The target is a DUF7669 domain-containing protein from Deinococcus, possibly a single domain of it. The binding site is a mainly helical surface near its N-terminus, together with neighbouring loops and the C-terminal end.

Target sequence: MQHAWEYVIAAAQNLHRQGLEHLTRAQITQEVKRLGWPSEMVTIGTHISDHMRADRDTSTHPYLDRVARNAYQLNDAGRRAAQGL

Starting antibody Fv: VH: EVQLVESGGGLVQPGGSLRLSCAASGYTFTKYQIHWVRQAPGKGLEWIGGIIPSNGDTIFSPKFKGRFTISADTSKNTAYLQMNSLRAEDTAVYYCARYGGGPDNLYWGQGTLVTVSS VL: DIQMTQSPSSLSASVGDRVTITCRASSSIFSFFLHWYQQKPGKAPKLLIYSASNLQSGVPSRFSGSRSGTDFTLTISSLQPEDFATYYCQQTFSDWTFGQGTKVEIK

Predicted starting complex, target first:
């Protein structure tokens, strides 16, 4: 795992397992860092909003649903991607 | 040339305190986490907690929260384990380990022995 | 937290034997956060396999790691005299946990 999206789905899965249904960008970012995210070149919050929202045409890895302002959850595609990791 | 050197171990009485040091070299200290793991004689490996040196955030095993604290001094490339209210069951070799994602993770020091005995 | 149940706790084997050690995670974890160690008496743990299947630099190719669901396996294809040691799995996906260890002894 060397990509931001892989760390993001790992973080989201772990936060969901802890009982958090809706995840903020800050919560995901802090968990990505705890998991050992090695790069300071990519802002995780920006990566979530620009590349991982399922409702955006520009998403390269649409594994998150934005269910409200600053409220995200792993979607079915994200859960399937997590299983392959 | 990554090196982690633990120090500060020794004999301490029950109820006492001890501070262990983990001196790091050969890499950018703030880029990786430092974790403490201990091993009682003849027993398995037990995680204590870790620190992200760049911002000071710590994570603890629930077992150790309250008696042990972890800190880092980025000017000295050193992490610390402060152990208080020591008991006989805290007798162990204490290791520090560097952690980060990918192939450069999980380097270990050689350990320092702490013996808690009357 | 995620428990790692390691089996067997000990085994006896001869030089040349194929040895298999299994760790089962109590919840799904990403392979990236599962690691294997070798430890000899009086020494620090030595990383063998990182991220379930990647061989650490300097580790002989007879060591390999694999995953099936929540089961992670360390395999030594042909046991050598220097491989008699205790082996641990570790997960770093949640609060760190180690398997209880597998002692590999000479038969």
């Amino acid at each position: 795992m060397q990509h931001a999206w892989e760390y993001v789905i790992a973080a989201a899965q772990n936060l969901h397992r802890q009982g958090l249904e809706h995840l903020t960008r800050a919560q995901i970012t802090q968990e990505v860092k705890r998991l050992g995210w090695p790069s300071e070149m990519v802002t995780i919050g920006t990566h979530i909003s620009d590349h991982m929202r399922a409702d955006r045409d520009t998403s390269t890895h649409p594994y998150l649903d934005r269910v409200a302002r600053n409220a995200y959850q792993l979607n079915d595609a994200g859960r399937r991607a997590a299983q392959g990791l | 040339e990554v090196q982690l050197v633990e120090s500060g171990g020794g004999l301490v009485q029950p109820g006492g305190s001890l501070r262990l040091s983990c001196a790091a070299s050969g890499y950018t200290f703030t880029k990786y986490q430092i974790h403490w793991v201990r091993q009682a004689p003849g027993k398995g490996l037990e995680w204590i907690g870790g620190i992200i040196p760049s911002n000071g955030d710590t994570i603890f095993s629930p077992k150790f929260k309250g008696r042990f604290t972890i800190s880092a001094d980025t000017s000295k490339n050193t992490a610390y384990l402060q152990m208080n209210s020591l008991r006989a069951e805290d007798t162990a070799v204490y290791y520090c380990a560097r952690y980060g994602g990918g192939p450069d993770n999980l380097y270990w020091g050689q350990g320092t022995l702490v013996t808690v005995s009357s | 937290d995620i428990q790692m149940t390691q089996s067997p706790s000990s085994l006896s084997a001869s030089v040349g034997d194929r040895v298999t050690i299994t760790c089962r995670a109590s919840s799904s974890i990403f392979s990236f956060f599962l690691h294997w160690y070798q430890q000899k008496p009086g020494k620090a743990p030595k990383l063998l396999i990182y991220s379930a299947s990647n061989l650490q630099s300097g580790v002989p190719s007879r060591f390999s790691g694999s995953r099936s669901g929540t089961d992670f396996t360390l395999t030594i294809s042909s046991l050598q005299p220097e491989d008699f040691a205790t082996y641990y799995c570790q997960q770093t996906f949640s609060d760190w946990t180690f398997g209880q260890g597998t002692k590999v002894e000479i038969k």

Numbering runs sequentially along each chain. Binder residues are marked VH or VL, and unmarked residues belong to the target. All structures and binding changes here are computed, and none has been checked by measurement. Each mutant is made from, and compared with, the incumbent, the best design so far.

## VH 99 and VL 32

What does VH p.Tyr99Thr / VL p.Phe32Leu do? VH Tyr99 rests on Leu35 and hydrogen-bonds to its backbone, while VL Phe32 lies against Met1 and Tyr7.

The pair is predicted to diminish binding greatly. No reliable pose emerges, which suggests that at least one of these rings anchors the interface.

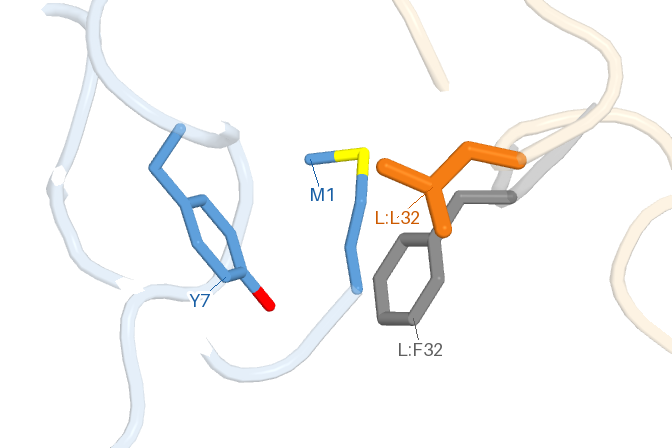
VL p.Phe32Leu overlaid on the earlier pose near Met1 and Tyr7, with the old side chain gray, the new orange and target residues blue. These views use one predicted model apiece and draw its polar contacts as dashes; only those that persist from model to model count as bonds in the text.

## VL 29, 93 and 94

How does VL p.Ile29Ser/p.Phe93Trp/p.Ser94Lys fare? VL Phe93 sits against Ala10 and Asn14, its backbone bonded to Asn14 and Arg34. The other two only graze the target.

Predicted binding diminishes. VL Trp93 keeps the backbone bonds but loses the packing, perhaps being too bulky, and VL Phe30 leaves Ile9.

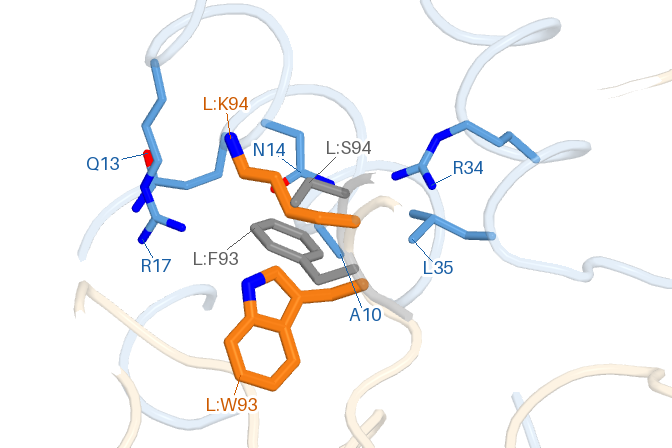
VL p.Phe93Trp/p.Ser94Lys near Ala10, Asn14 and Arg34.

## VH 52 and 59

What follows from VH p.Ile52Thr/p.Ile59Val? VH Ile52 brushes Lys33, and VH Ile59 leans on Arg34.

This mutant is predicted to diminish binding. Neither new residue holds a steady contact, probably because shorter side chains cannot reach those long basic ones.

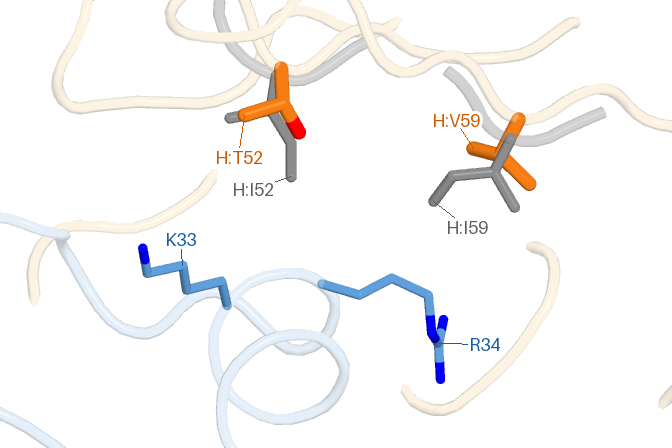
VH p.Ile52Thr/p.Ile59Val beside Lys33 and Arg34.

## VL 54 and 93

What about VL p.Asn54Ser/p.Phe93Tyr? VL Asn54 has no steady contact, while VL Phe93 lies against Ala10 and Asn14.

The pair is predicted to boost binding and becomes the incumbent. VL Tyr93 keeps the old contacts, reaches Leu35, and hydrogen-bonds to Gln13 and the Ala10 backbone, although VH Ile59 slips off Arg34. The added hydroxyl is the likely cause, but it is not tested alone.

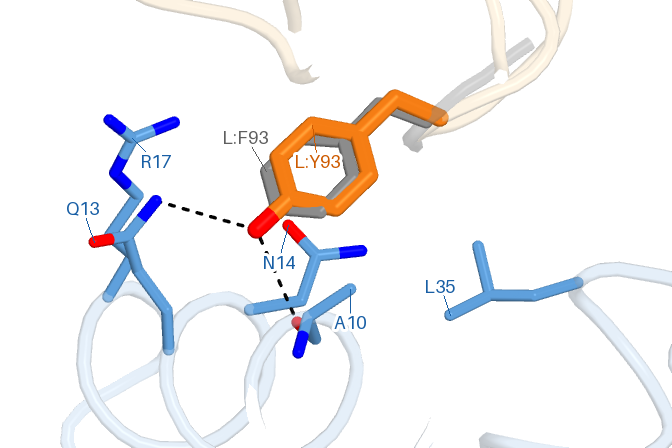
VL p.Phe93Tyr among Ala10, Gln13, Asn14 and Leu35.

## VH 101, VL 33 and 92

What comes of VH p.Gly101Asp / VL p.Phe33Leu/p.Thr92Phe? VH Gly101 bonds backbone to backbone with Gly36, VL Phe33 covers Tyr7, Ala10 and Leu35, and VL Thr92 skims Arg34 and Leu35.

Binding is predicted to diminish. VH Asp101 adds hydrogen bonds to Gln2 and Tyr7, and VL Phe92 presses on Arg34 and Leu35. However, VL Leu33 makes little contact and VL Tyr93 loses Ala10 and Leu35, possibly displaced by its larger neighbour.

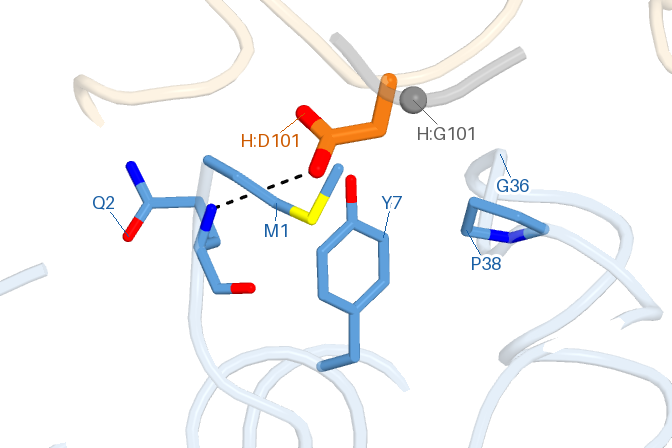
VH p.Gly101Asp near Gln2, Tyr7 and Gly36.

## VH 52 and VL 94

How does VH p.Ile52Ala / VL p.Ser94Asp compare? In the incumbent, VH Ile52 rests against Lys33, and VL Ser94 lightly meets Asn14 and Arg34.

Predicted binding diminishes sharply, and the complex cannot be placed with confidence. Lost nonpolar contact or a poorly accommodated charge could be responsible.

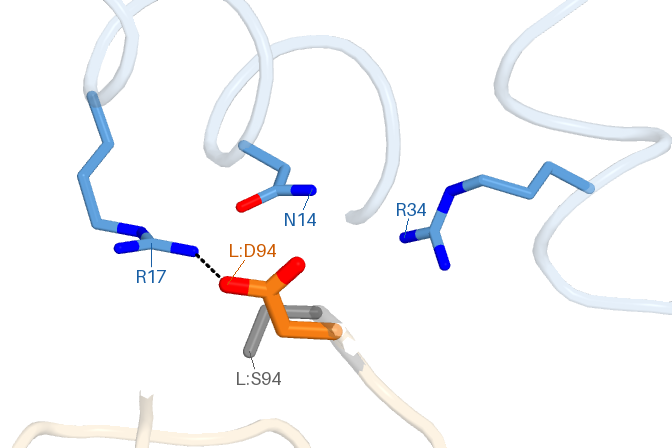
VL p.Ser94Asp near Asn14, Arg17 and Arg34.

## VH 104, VL 30 and 94

What is the effect of VH p.Asp104Ser / VL p.Phe30Pro/p.Ser94Thr? VL Phe30 spans Ile9, Ala10, Gln13, Ala82 and Leu85. VL Ser94 makes only glancing contact, and VH Asp104 nothing steady.

Together they are predicted to boost binding, and all are carried forward. VL Pro30 retains only Leu85, and VL Ser28 loses a backbone bond to Arg17, so the contacts do not explain the gain. Proline may stiffen CDR-L1 in a useful shape.

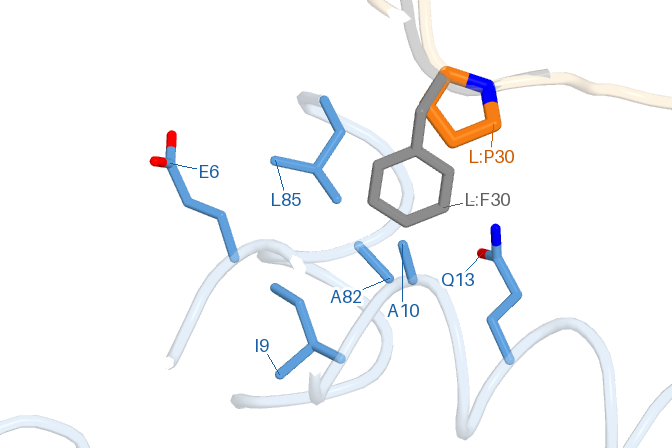
VL p.Phe30Pro facing Ile9, Ala10, Gln13, Ala82 and Leu85.

## VH 100, VL 33 and 93

What happens with VH p.Gly100Ser / VL p.Phe33Arg/p.Tyr93Asn? VH Gly100 grazes Gly36. Both VL rings contact Ala10 and Leu35, and VL Tyr93 also bonds to Gln13, Asn14 and Arg34.

A large drop in binding is predicted. VL Arg33 bonds to the Leu35 backbone and VL Asn93 to Asn14, but both rings' packing is largely gone, and VH Tyr99 stops covering Leu35. Polar contacts seem a poor substitute on this nonpolar patch.

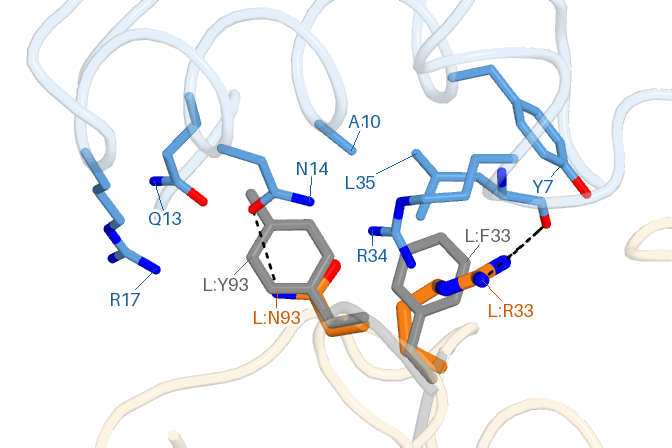
VL p.Phe33Arg/p.Tyr93Asn around Ala10, Asn14 and Leu35.

## VH 102 and VL 92

Where does VH p.Gly102Pro / VL p.Thr92Phe lead? VH Gly102 brushes Tyr7 and Gly36, as VL Thr92 does Arg34 and Leu35.

The mutant is predicted to diminish binding strongly. VH Pro102 gains a backbone bond to Tyr7, VL Thr94 gains one to Arg34, and VL Phe92 stays marginal. These contacts do not account for the loss; loop strain or crowding might.

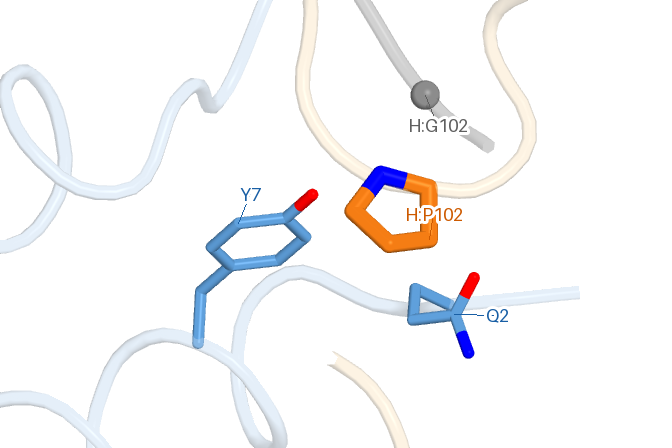
VH p.Gly102Pro near Gln2 and Tyr7.

## VL 92 and 93

What does VL p.Thr92Asp/p.Tyr93Ala bring? VL Thr92 is marginal, whereas VL Tyr93 engages Ala10, Gln13, Asn14, Arg34 and Leu35.

Modelled binding diminishes steeply, leaving no dependable pose. Removing the ring probably empties a central contact, and a charge near Leu35 may add to the cost.

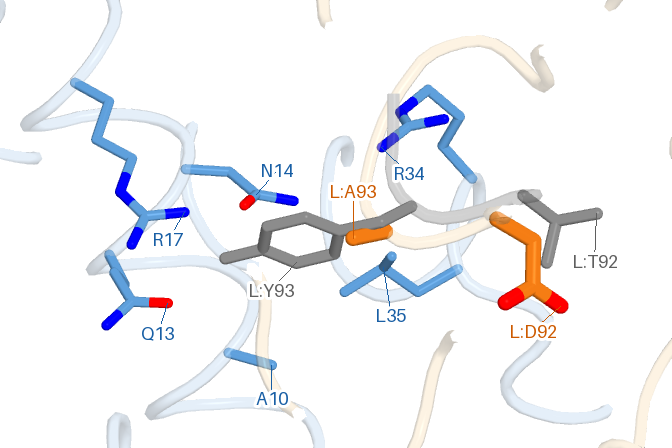
VL p.Thr92Asp/p.Tyr93Ala near Ala10, Asn14, Arg34 and Leu35.

## VH 59 and 103

How does VH p.Ile59Trp/p.Pro103Trp perform? VH Ile59 currently leans on Arg34, and VH Pro103 has no steady partner.

A boost in binding is predicted, making this the incumbent. VH Trp59 lies against Arg34, and VH Trp103 skims Met1 and Gln2. VL Tyr93 gains a bond to Asn14, while VL Ser31 loses its backbone bond to Leu85. A broad indole suits arginine, though either replacement could be responsible.

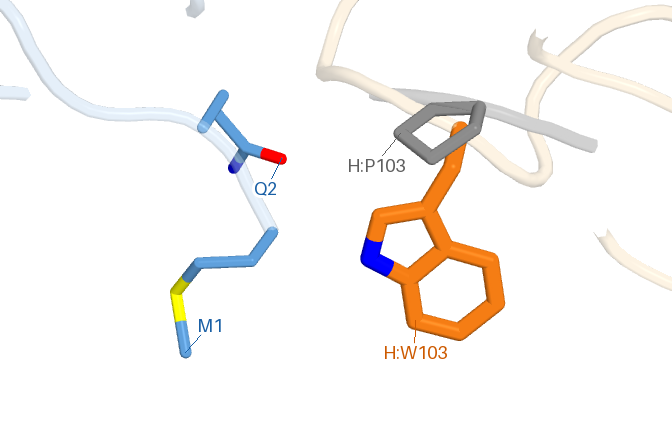
VH p.Pro103Trp near Met1 and Gln2.

## VH 59, VL 33 and 92

What results from VH p.Trp59Ile / VL p.Phe33Leu/p.Thr92Phe? VH Trp59 covers Arg34, VL Phe33 meets Tyr7 and Leu35, and VL Thr92 grazes Arg34 and Leu35.

The combination is predicted to diminish binding markedly. VH Ile59 still reaches Arg34, but VL Leu33 and VL Phe92 hardly engage, and VL Tyr93 loses Leu35. Phenylalanine at VL 92 may again be unsettling its neighbour.

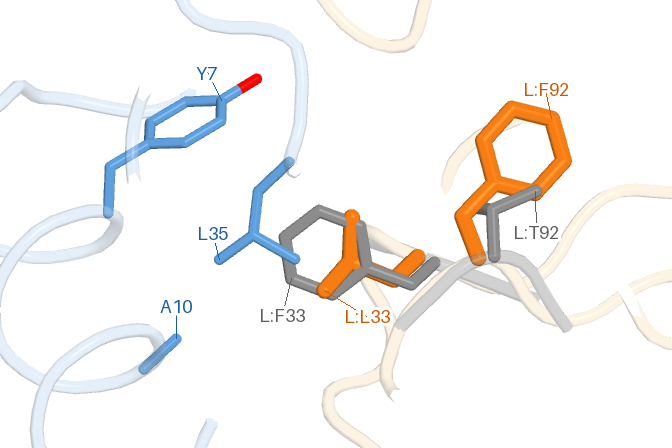
VL p.Phe33Leu/p.Thr92Phe near Tyr7, Ala10 and Leu35.

## VH 102 and VL 92 revisited

What does VH p.Gly102Pro / VL p.Thr92Phe do in this incumbent? VH Gly102 now skims Gln2, Tyr7, Gly36 and Pro38, and VL Thr92 remains marginal.

Binding is again predicted to diminish, though less severely. VH Pro102 settles against Tyr7, but VL Phe33 leaves it, and VH Gly101 loses its bond to Gly36. Proline may be distorting CDR-H3.

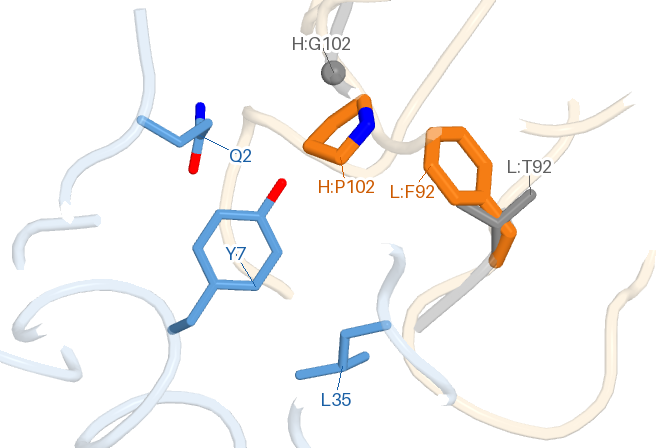
VH p.Gly102Pro / VL p.Thr92Phe near Gln2, Tyr7 and Leu35, with the old binder overlaid on the new pose.

## VL 28 and 33

How about VL p.Ser28Ala/p.Phe33Thr? The VL Ser28 backbone bonds to Arg17 in the incumbent, and VL Phe33 rests on Tyr7 and Leu35.

Predicted binding is essentially unchanged, so the incumbent stays. Both positions lose steady contact, but VL Phe32 takes up Tyr7, VH Trp103 meets Met1, and VL Ser31 regains Leu85. These shifts may compensate, suggesting that the VL 33 ring is dispensable here.

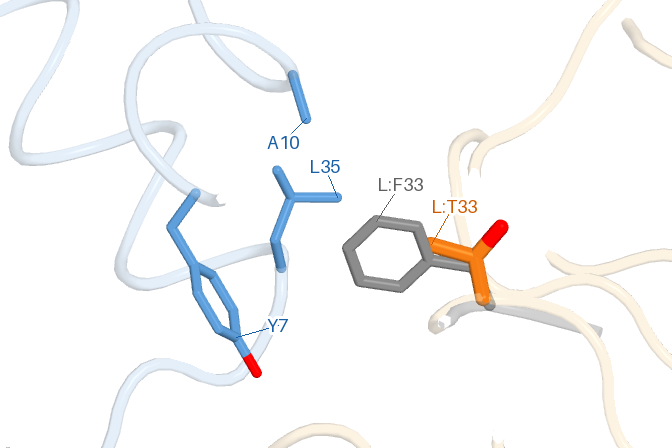
VL p.Phe33Thr near Tyr7, Ala10 and Leu35.

## VL 30 and 93

What follows from VL p.Pro30Phe/p.Tyr93Phe? VL Pro30 touches Leu85, while VL Tyr93 combines packing with hydrogen bonds to Ala10, Gln13 and Asn14.

Restoring these starting residues is predicted to diminish binding. VL Phe30 recovers its broad contacts, but VL Phe93 lacks the side-chain hydrogen bonds and misses Leu35. This fits a role for the hydroxyl, although losing proline may also count.

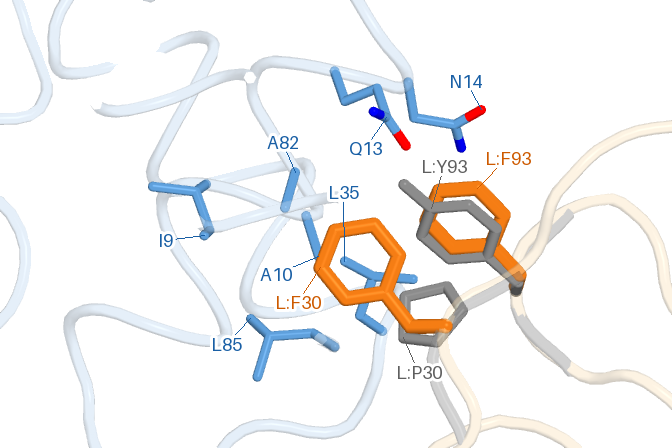
VL p.Pro30Phe/p.Tyr93Phe near Ala10, Gln13, Asn14 and Leu85.

## VH 30 and 102

What does VH p.Thr30Ser/p.Gly102His change? VH Thr30 has no steady contact, and VH Gly102 lightly meets Gln2, Tyr7, Gly36 and Pro38.

Binding is predicted to stay about level, and neither replacement is kept. VH His102 lies against His3 and Tyr7 and hydrogen-bonds to Tyr7, while VL Tyr93 loses a bond to Asn14. There seems to be room for a side chain, without net benefit.

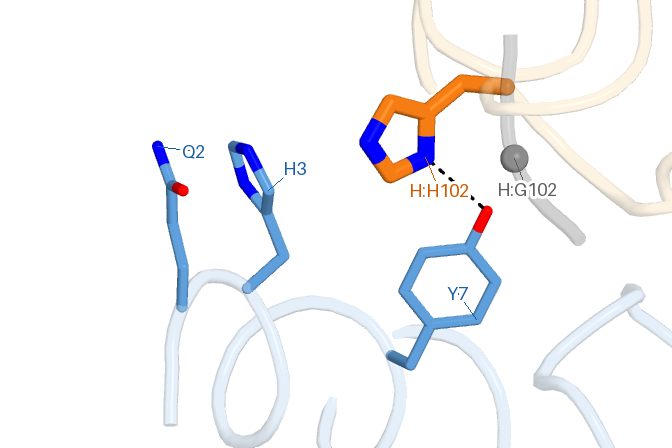
VH p.Gly102His beside Gln2, His3 and Tyr7.

## What does this target want?

The best design carries VH p.Ile59Trp/p.Pro103Trp/p.Asp104Ser / VL p.Phe30Pro/p.Asn54Ser/p.Phe93Tyr/p.Ser94Thr. It is predicted to bind far better than the start, with a confidently modelled interface.

Final sequence: VH: EVQLVESGGGLVQPGGSLRLSCAASGYTFTKYQIHWVRQAPGKGLEWIGGIIPSNGDTWFSPKFKGRFTISADTSKNTAYLQMNSLRAEDTAVYYCARYGGGWSNLYWGQGTLVTVSS VL: DIQMTQSPSSLSASVGDRVTITCRASSSIPSFFLHWYQQKPGKAPKLLIYSASSLQSGVPSRFSGSRSGTDFTLTISSLQPEDFATYYCQQTYTDWTFGQGTKVEIK

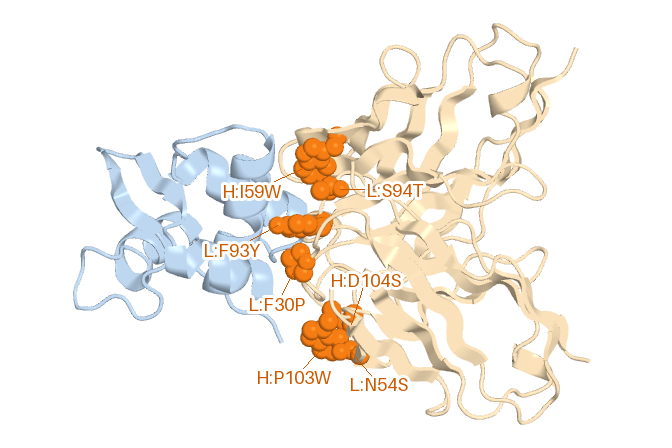
The final complex, with the target pale blue, the binder pale orange and side chains that differ from the start as orange spheres.

The predictions favor tyrosine at VL 93, with its ring against Ala10, Asn14 and Leu35 and its hydroxyl available for hydrogen bonds. They also favor keeping the aromatic VH Tyr99 and VL Phe32, a large nonpolar residue at VH 59 over Arg34, isoleucine at VH 52, and proline at VL 30 beside Leu85. The target's backbone supplies further anchors: Lys33 and Arg34 for VH Gln33, Gly36 for VH Gly101, and Leu85 for VL Arg67.

They argue against phenylalanine or aspartate at VL 92, charges at VL 94, proline at VH 102, and shrinking VH 52 or VL 93. Since replacements always come in groups, these preferences are inferences, and extra contacts alone do not reliably improve predicted binding.